Researcher: The target is a DUF6922 domain-containing protein from Chitinophagaceae, with this sequence: MDKAVKISSVFPKHLFWDVKLEQLDADRDQDLIIPRALFMTSEISFQEDIEKLERIYSSAAIINTLKNTKERISNRVCEMVADRYHIPVFHRYSHR

The starting binder is a nanobody: EVQLLESGGGEVQPGGSLRLSCAASGFTFSDSWMSWYRQAPGKQREWVSNINPGGATFYAESVKGRFTISRDNAKNTLYLQMSSLRAEDTAVYYCAAFEFDDDTGDLYSYWGQGTLVTVKP

Co-folded model of the target and the binder:
């Protein structure tokens, strides 16, 4: 499958404020790309945003990355991902 | 209470310039990601430009080289300098702010009411 993906053609620059978007590699930079692609997602835009990731990454890669990332990713995004993939809810932040 | 109040919209001829302002209050402006969005009649709202807390700027391809985003953290004000305006730039322009709470993991988004920019011959 020829899926050499140019990250800058899929994702907007404003989510990648501290790196050169043209230089991102899907395999090497997975731990940055996955959480940043979802950083500003909402209940309305979530389906579109996660589908962009799913063209590049497996659900297992998305789930594992979000569970372990050092990047900011909201608990609400984690809930939406868990619901989409039918897995137990997980959170990155303690909140009662 | 968070407020984002846009101003500076109006009518302008093609090739003209306008400066939009967004006065912000009720959140820590200097820690927020600030954005401009626009919505033309009958279309979905689209991203125009972003400036992060550290001051790095980003632009949609359609406005690059013509629009300049800036922020004044002392005045809690976001700006958009628009030049070389075209008919396709006609839209309501919205100021947006995004604030992440590192204690709770909540992302808050705030939106202004918008200011109309009309480019006419």
């Amino acid at each position: 499958m020829d899926k050499a993906v140019k990250i800058s053609s899929v994702f907007p620059k404003h989510l990648f404020w501290d790196v050169k978007l043209e230089q991102l590699d899907a395999d090497r930079d997975q731990d940055l790309i996955i959480p940043r692609a979802l950083f500003m997602t909402s209940e309305i835009s979530f389906q579109e945003d996660i589908e962009k990731l799913e063209r590049i990454y497996s659900s297992a890669a998305i789930i594992n990355t979000l569970k372990n990332t050092k990047e900011r990713i909201s608990n609400r995004v984690c809930e939406m991902v868990a619901d989409r993939y039918h897995i137990p809810v997980f959170h990155r932040y303690s909140h009662r | 209470e968070v407020q984002l109040l846009e101003s500076g919209g109006g009518e302008v001829q093609p090739g003209g310039s306008l400066r939009l302002s967004c006065a912000a209050s009720g959140f820590t402006f200097s820690d927020s990601w600030m954005s401009w969005y626009r919505q033309a009649p009958g279309k979905q709202r689209e991203w125009v430009s972003n400036i992060n807390p550290g001051g790095a700027t980003f632009y949609a391809e359609s406005v690059k080289g013509r629009f300049t985003i800036s922020r004044d953290n002392a005045k809690n004000t976001l700006y958009l300098q628009m030049s070389s305006l075209r008919a396709e730039d006609t839209a309501v322009y919205y100021c947006a702010a995004f604030e992440f709470d590192d204690d709770t993991g909540d992302l808050y988004s705030y939106w202004g009411q918008g200011t109309l920019v009309t480019v006419k011959p």

How does it sit on the target?

Modeller: The structures and outcomes here are a model's predictions, plausible but not verified by measurement. Numbering is sequential along each chain, with no antibody scheme.

In the binder's CDR3 loop, F100 nestles among target F39, R72, I73, S74 and Y93. Binder F98 and L107 meet target M40, with L107 also reaching F39. Binder D102 forms a salt bridge with target R72, and G105 makes a backbone hydrogen bond with target N75. Outside that loop, binder W33 lies against target W17, F39 and M40, while W47, N50 and F58 gather around target H14. Each mutant is compared with the template, meaning the best design so far.

Researcher: Following F100I, how does binding compare with the starting template?

Modeller: It is predicted to be far worse. The phenylalanine ring fits between target F39, Y93 and the R72 to S74 stretch, and a smaller, branched isoleucine may fill that space poorly. The mutant has no reliable placement, so its contacts are unknown.

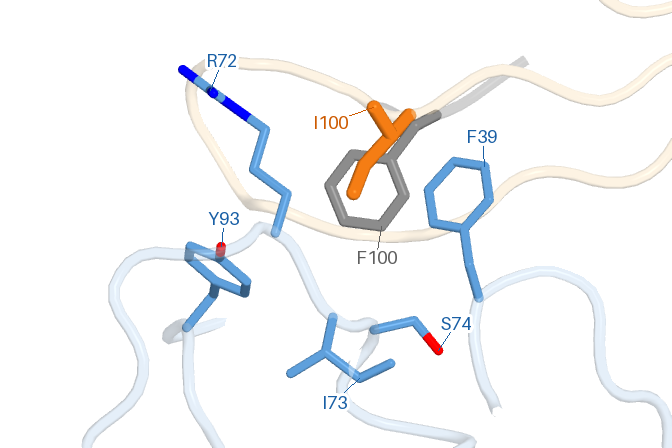
Binder F100I, with the old side chain in gray, the new one in orange, and target F39, R72, I73, S74 and Y93 in blue. Only one of the repeated predictions is pictured each time, with dashes for its possible hydrogen bonds; the text counts only contacts that most of the models share.

Researcher: If L107P were the only difference, would binding remain the same?

Modeller: No, it is expected to fall sharply. Leucine rests on target F39 and M40, whereas with proline the model cannot settle on a binding arrangement. Proline restricts the backbone and lacks an amide hydrogen, so it may distort CDR3.

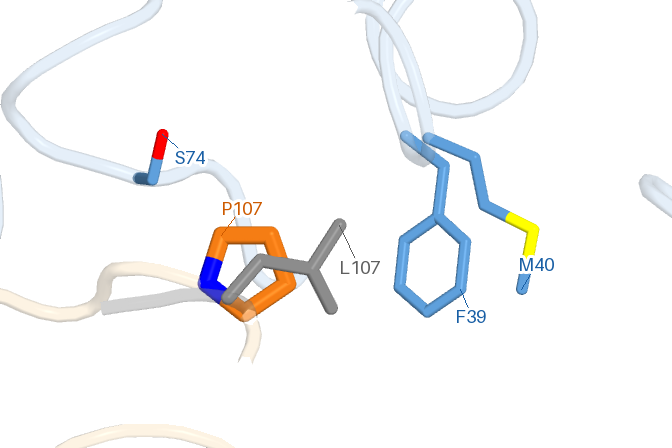
Binder L107P beside target F39, M40 and S74.

Researcher: Which binds more tightly, the template or a mutant with F58I and G105Y?

Modeller: Neither; they look equivalent in the prediction. Binder I58 keeps target K13 and W17 but loses H14. Y105 retains the backbone bond to target N75 and adds packing against R92 and Y93, while binder F100 loses Y93. Gains and losses may cancel, though neither substitution is seen alone. The template stays.

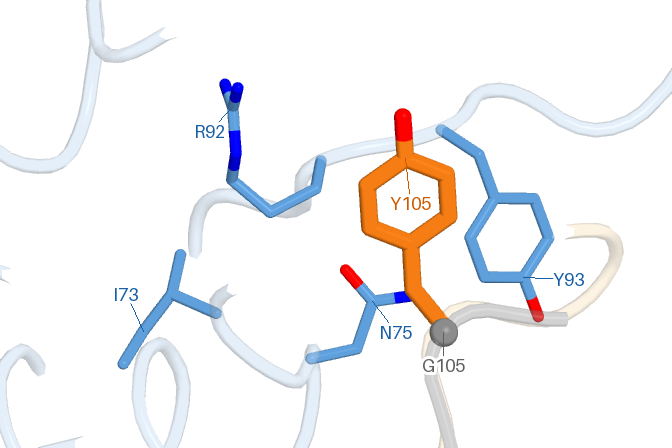
Binder G105Y with target I73, N75, R92 and Y93.

Researcher: With D31K and S109H together, how does the binder compare?

Modeller: It is predicted to bind far better, and becomes the template. Binder position 31 has no lasting target contact before or after. Serine 109 has none either, but histidine reaches target S42 and hydrogen-bonds to the M40 backbone. Binder E61 also gains a salt bridge with target K13, and W33 meets target R72. The histidine's reach is a plausible explanation, but the credit belongs to the pair.

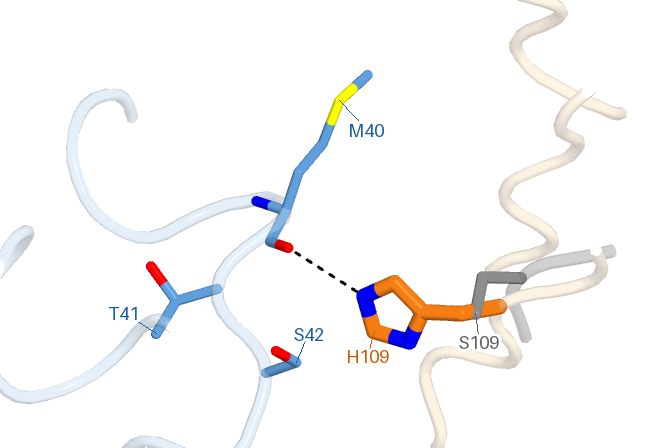
Binder S109H beside target M40, T41 and S42.

Researcher: Would D106L alone leave binding unchanged?

Modeller: No, modelled binding drops a long way. In the template, binder D106 forms a salt bridge with target R96. Leucine carries no charge and finds no steady partner, and binder H109 loses its bond to the target M40 backbone. Both polar losses probably contribute.

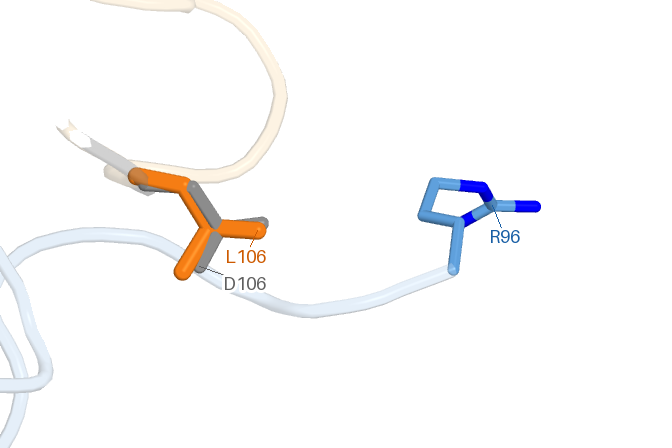
Binder D106L with target R96.

Researcher: Between the A56D mutant and the template, which binds more tightly?

Modeller: The mutant does, by prediction, so A56D is carried forward. The alanine, in CDR2, makes no consistent contact, and aspartate only grazes target W17, while binder W33 loses target R72. These contacts do not explain the gain.

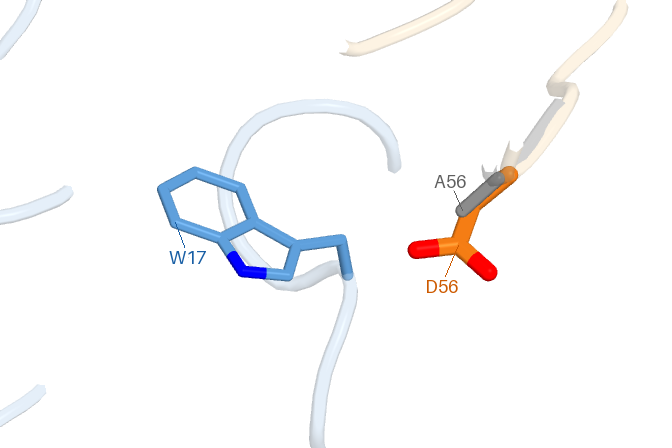
Binder A56D near target W17.

Researcher: Following N52F and F98W, how does binding compare?

Modeller: It is computed to be much weaker. In the template, N52 in CDR2 brushes target W17, and F98 leans on target M40. The mutant cannot be placed with confidence. Both side chains grow, so crowding is possible, but neither substitution can be singled out.

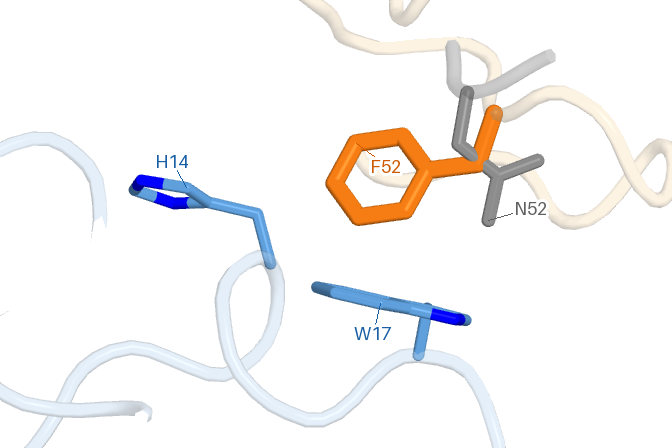
Binder N52F with target H14 and W17.

Researcher: If D56E were the only change, would binding hold steady?

Modeller: No, it is predicted to decrease. Both acids make only glancing contact with target W17, so the contacts offer no clear cause. Since the charge is the same, aspartate's advantage may involve its shorter length or its effect on the loop.

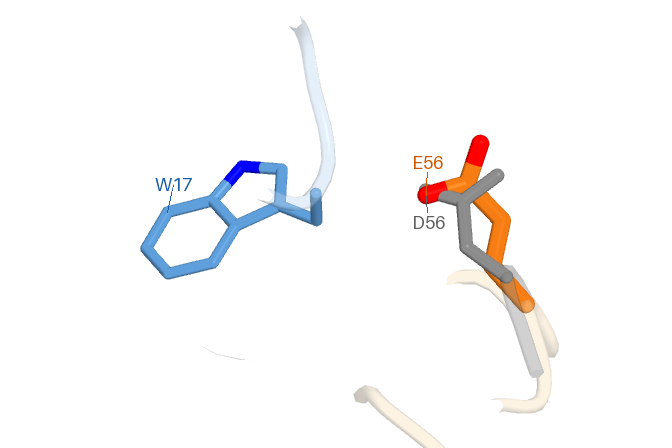
Binder D56E near target W17.

Researcher: Compare the D103E mutant with the template: which holds the target more tightly?

Modeller: Neither; their predicted binding is about equal. This CDR3 aspartate skims target Y93, and glutamate skims Y93 and H95. A side chain at the edge of the interface presumably has room for the extra length. The template keeps D103.

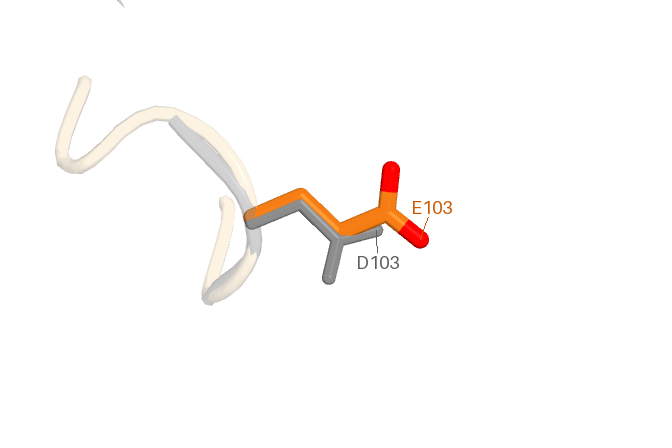
Binder D103E, with no target residue close enough to be drawn.

Researcher: How does the binder fare after T104V?

Modeller: Its predicted binding is far worse. Both residues bond to target N75 through their backbone, and binder L107 even gains contact with target F39, so the contacts do not account for it. Valine replaces threonine's hydroxyl with a methyl group, and perhaps that hydroxyl helps CDR3 keep its shape.

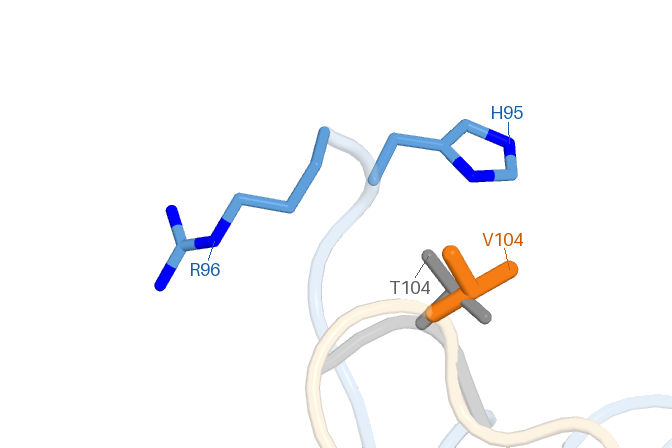
Binder T104V with target H95 and R96.

Researcher: Would binding stay the same with only D102Y?

Modeller: No, the model predicts a large decrease. Tyrosine hydrogen-bonds to target R72 and lies against R72 and Y93, but the aspartate's salt bridge is gone, and binder F100 loses target F39. The added packing apparently cannot make up for a lost charge pair and a disturbed F100.

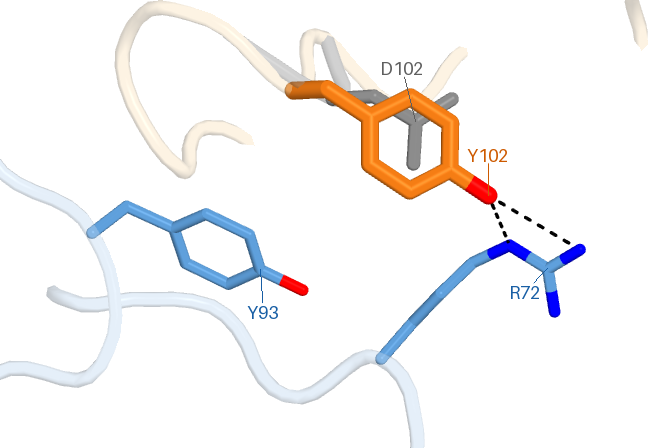
Binder D102Y beside target R72 and Y93.

Researcher: Which is the tighter binder, the F98Y mutant or the template?

Modeller: The template, according to the prediction. Either ring sits on target M40, although binder W47 loses contact with target K13 in the mutant. The added hydroxyl may be unwelcome beside a nonpolar methionine, but the local contacts do not show a cause.

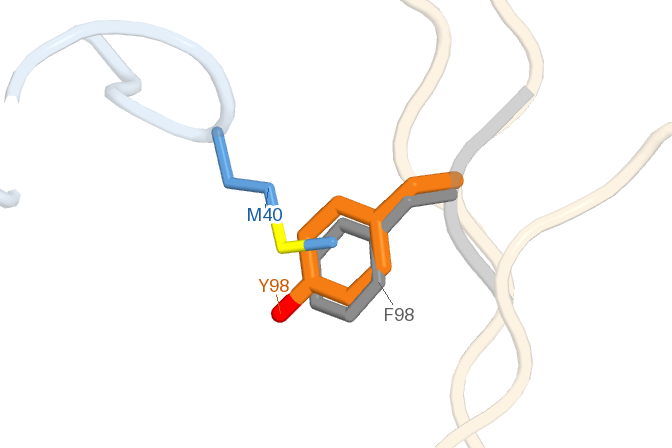
Binder F98Y beside target M40.

Researcher: Following F100S and L107N together, how does binding compare?

Modeller: It is predicted to be worse. Serine trades the ring's broad packing for a hydrogen bond to target R72. Asparagine gives up leucine's contact with target M40 and bonds to the F39 backbone. Binder T104 also loses its bond to target N75. Lost packing may outweigh the new bonds, though this mutant cannot separate the substitutions.

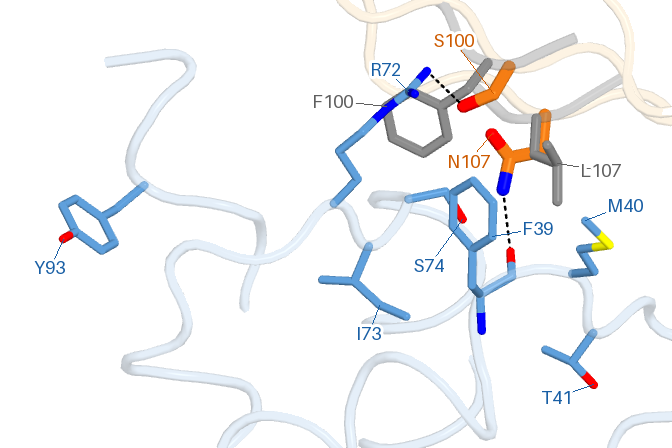
Binder F100S and L107N among target F39, M40, R72, S74 and Y93.

Researcher: If L107N were the only difference from the template, would binding remain the same?

Modeller: No, it is expected to increase, and this mutant becomes the template. Where leucine touches target M40, asparagine now sits against target S74 and hydrogen-bonds to it. Binder F98 gains target F39, and W33 regains target R72. A polar side chain seems to suit the neighbouring serine, and the comparison points to F100S as the cost in the double mutant.

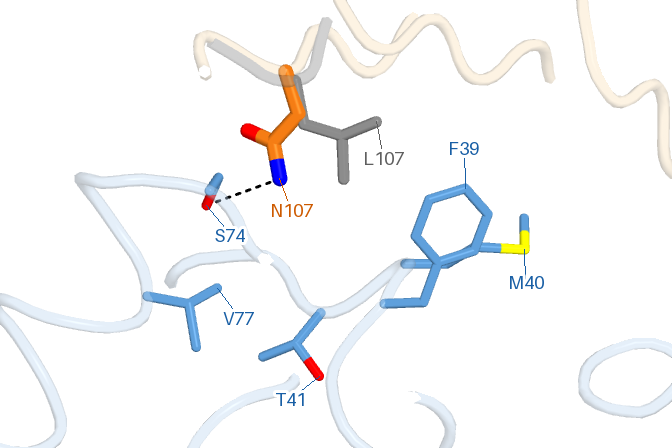
Binder L107N with target F39, M40, T41, S74 and V77.

Researcher: Put F100I on this template: which of the two binds more tightly?

Modeller: The template does, by a wide predicted margin. Isoleucine still touches target F39 and S74 but loses R72, I73 and Y93. That suggests being hydrophobic is not enough here, and that the flat aromatic ring is what spans the site.

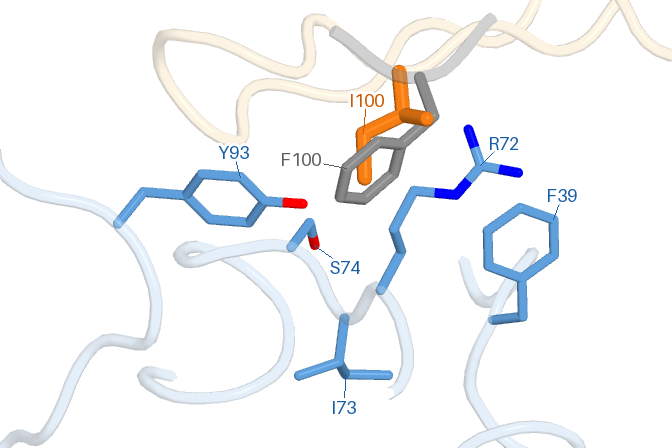
Binder F100I among target F39, R72, I73, S74 and Y93.

Researcher: After N107D, how does the binder compare with the template?

Modeller: It binds better in the model, so N107D is kept. Aspartate preserves the packing and hydrogen bond with target S74 and adds a salt bridge with target R76. The two side chains are nearly the same shape, which makes the charge the likely reason.

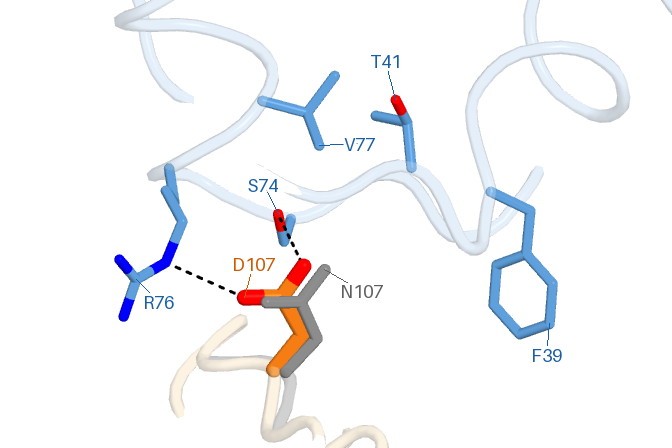
Binder N107D with target F39, T41, S74, R76 and V77.

Researcher: With F100D as the sole change, would binding be the same?

Modeller: No, it is predicted to fall steeply, and no dependable bound structure emerges. Aspartate removes the ring and would put a short, charged group beside target F39, I73 and Y93. Target R72 is nearby, but apparently cannot compensate.

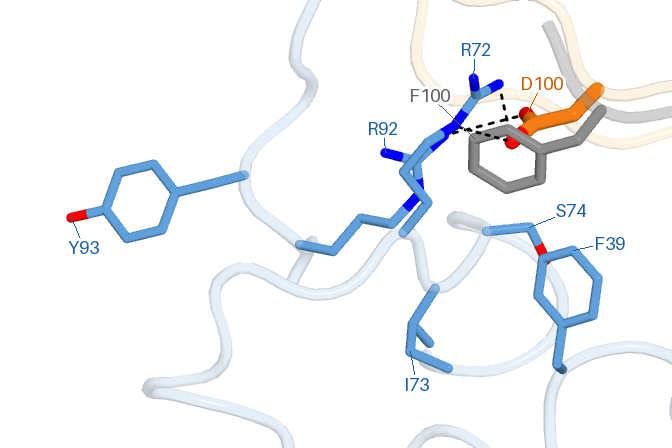
Binder F100D among target F39, R72, I73, S74, R92 and Y93.

Researcher: Which design is best overall?

Modeller: The one carrying D31K, A56D, L107D and S109H. It is predicted to bind far better than the start, with a confidently modelled interface. Its sequence is: EVQLLESGGGEVQPGGSLRLSCAASGFTFSKSWMSWYRQAPGKQREWVSNINPGGDTFYAESVKGRFTISRDNAKNTLYLQMSSLRAEDTAVYYCAAFEFDDDTGDDYHYWGQGTLVTVKP

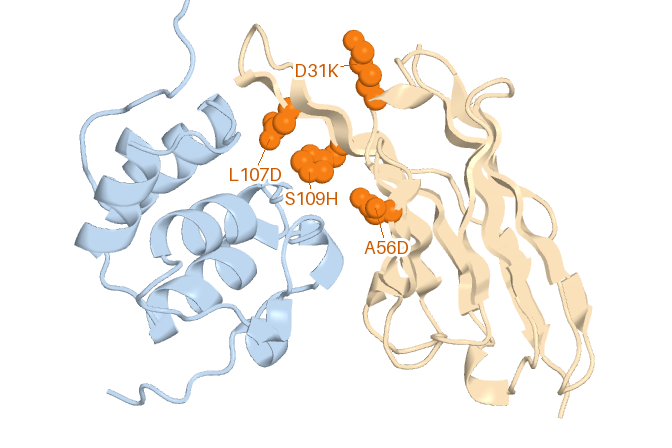
The whole final complex, with the target in pale blue, the binder in pale orange, and side chains that differ from the start as orange spheres.

Researcher: What does this target want from a binder?

Modeller: The predictions favor an aromatic centre with well-placed polar groups around it. Binder F100 fills the site formed by target F39, R72, I73, S74 and Y93. Binder F98 and W33 cover target F39 and M40, while W47 and F58 meet target H14.

Around that centre, they favor aspartates facing the target's arginines: binder D102 with R72, D106 with R96, and D107 with R76 as well as S74. Histidine at binder 109, favored together with K31, reaches the target M40 backbone. Aspartate at binder 56 and threonine at 104 are also preferred, for reasons the contacts leave open.

On the binder, the predictions argue against smaller, non-aromatic residues at 100, proline at 107, tyrosine at 98, enlarging 52 and 98 together, and trading the polar groups at 102, 104 or 106 for more hydrophobic ones.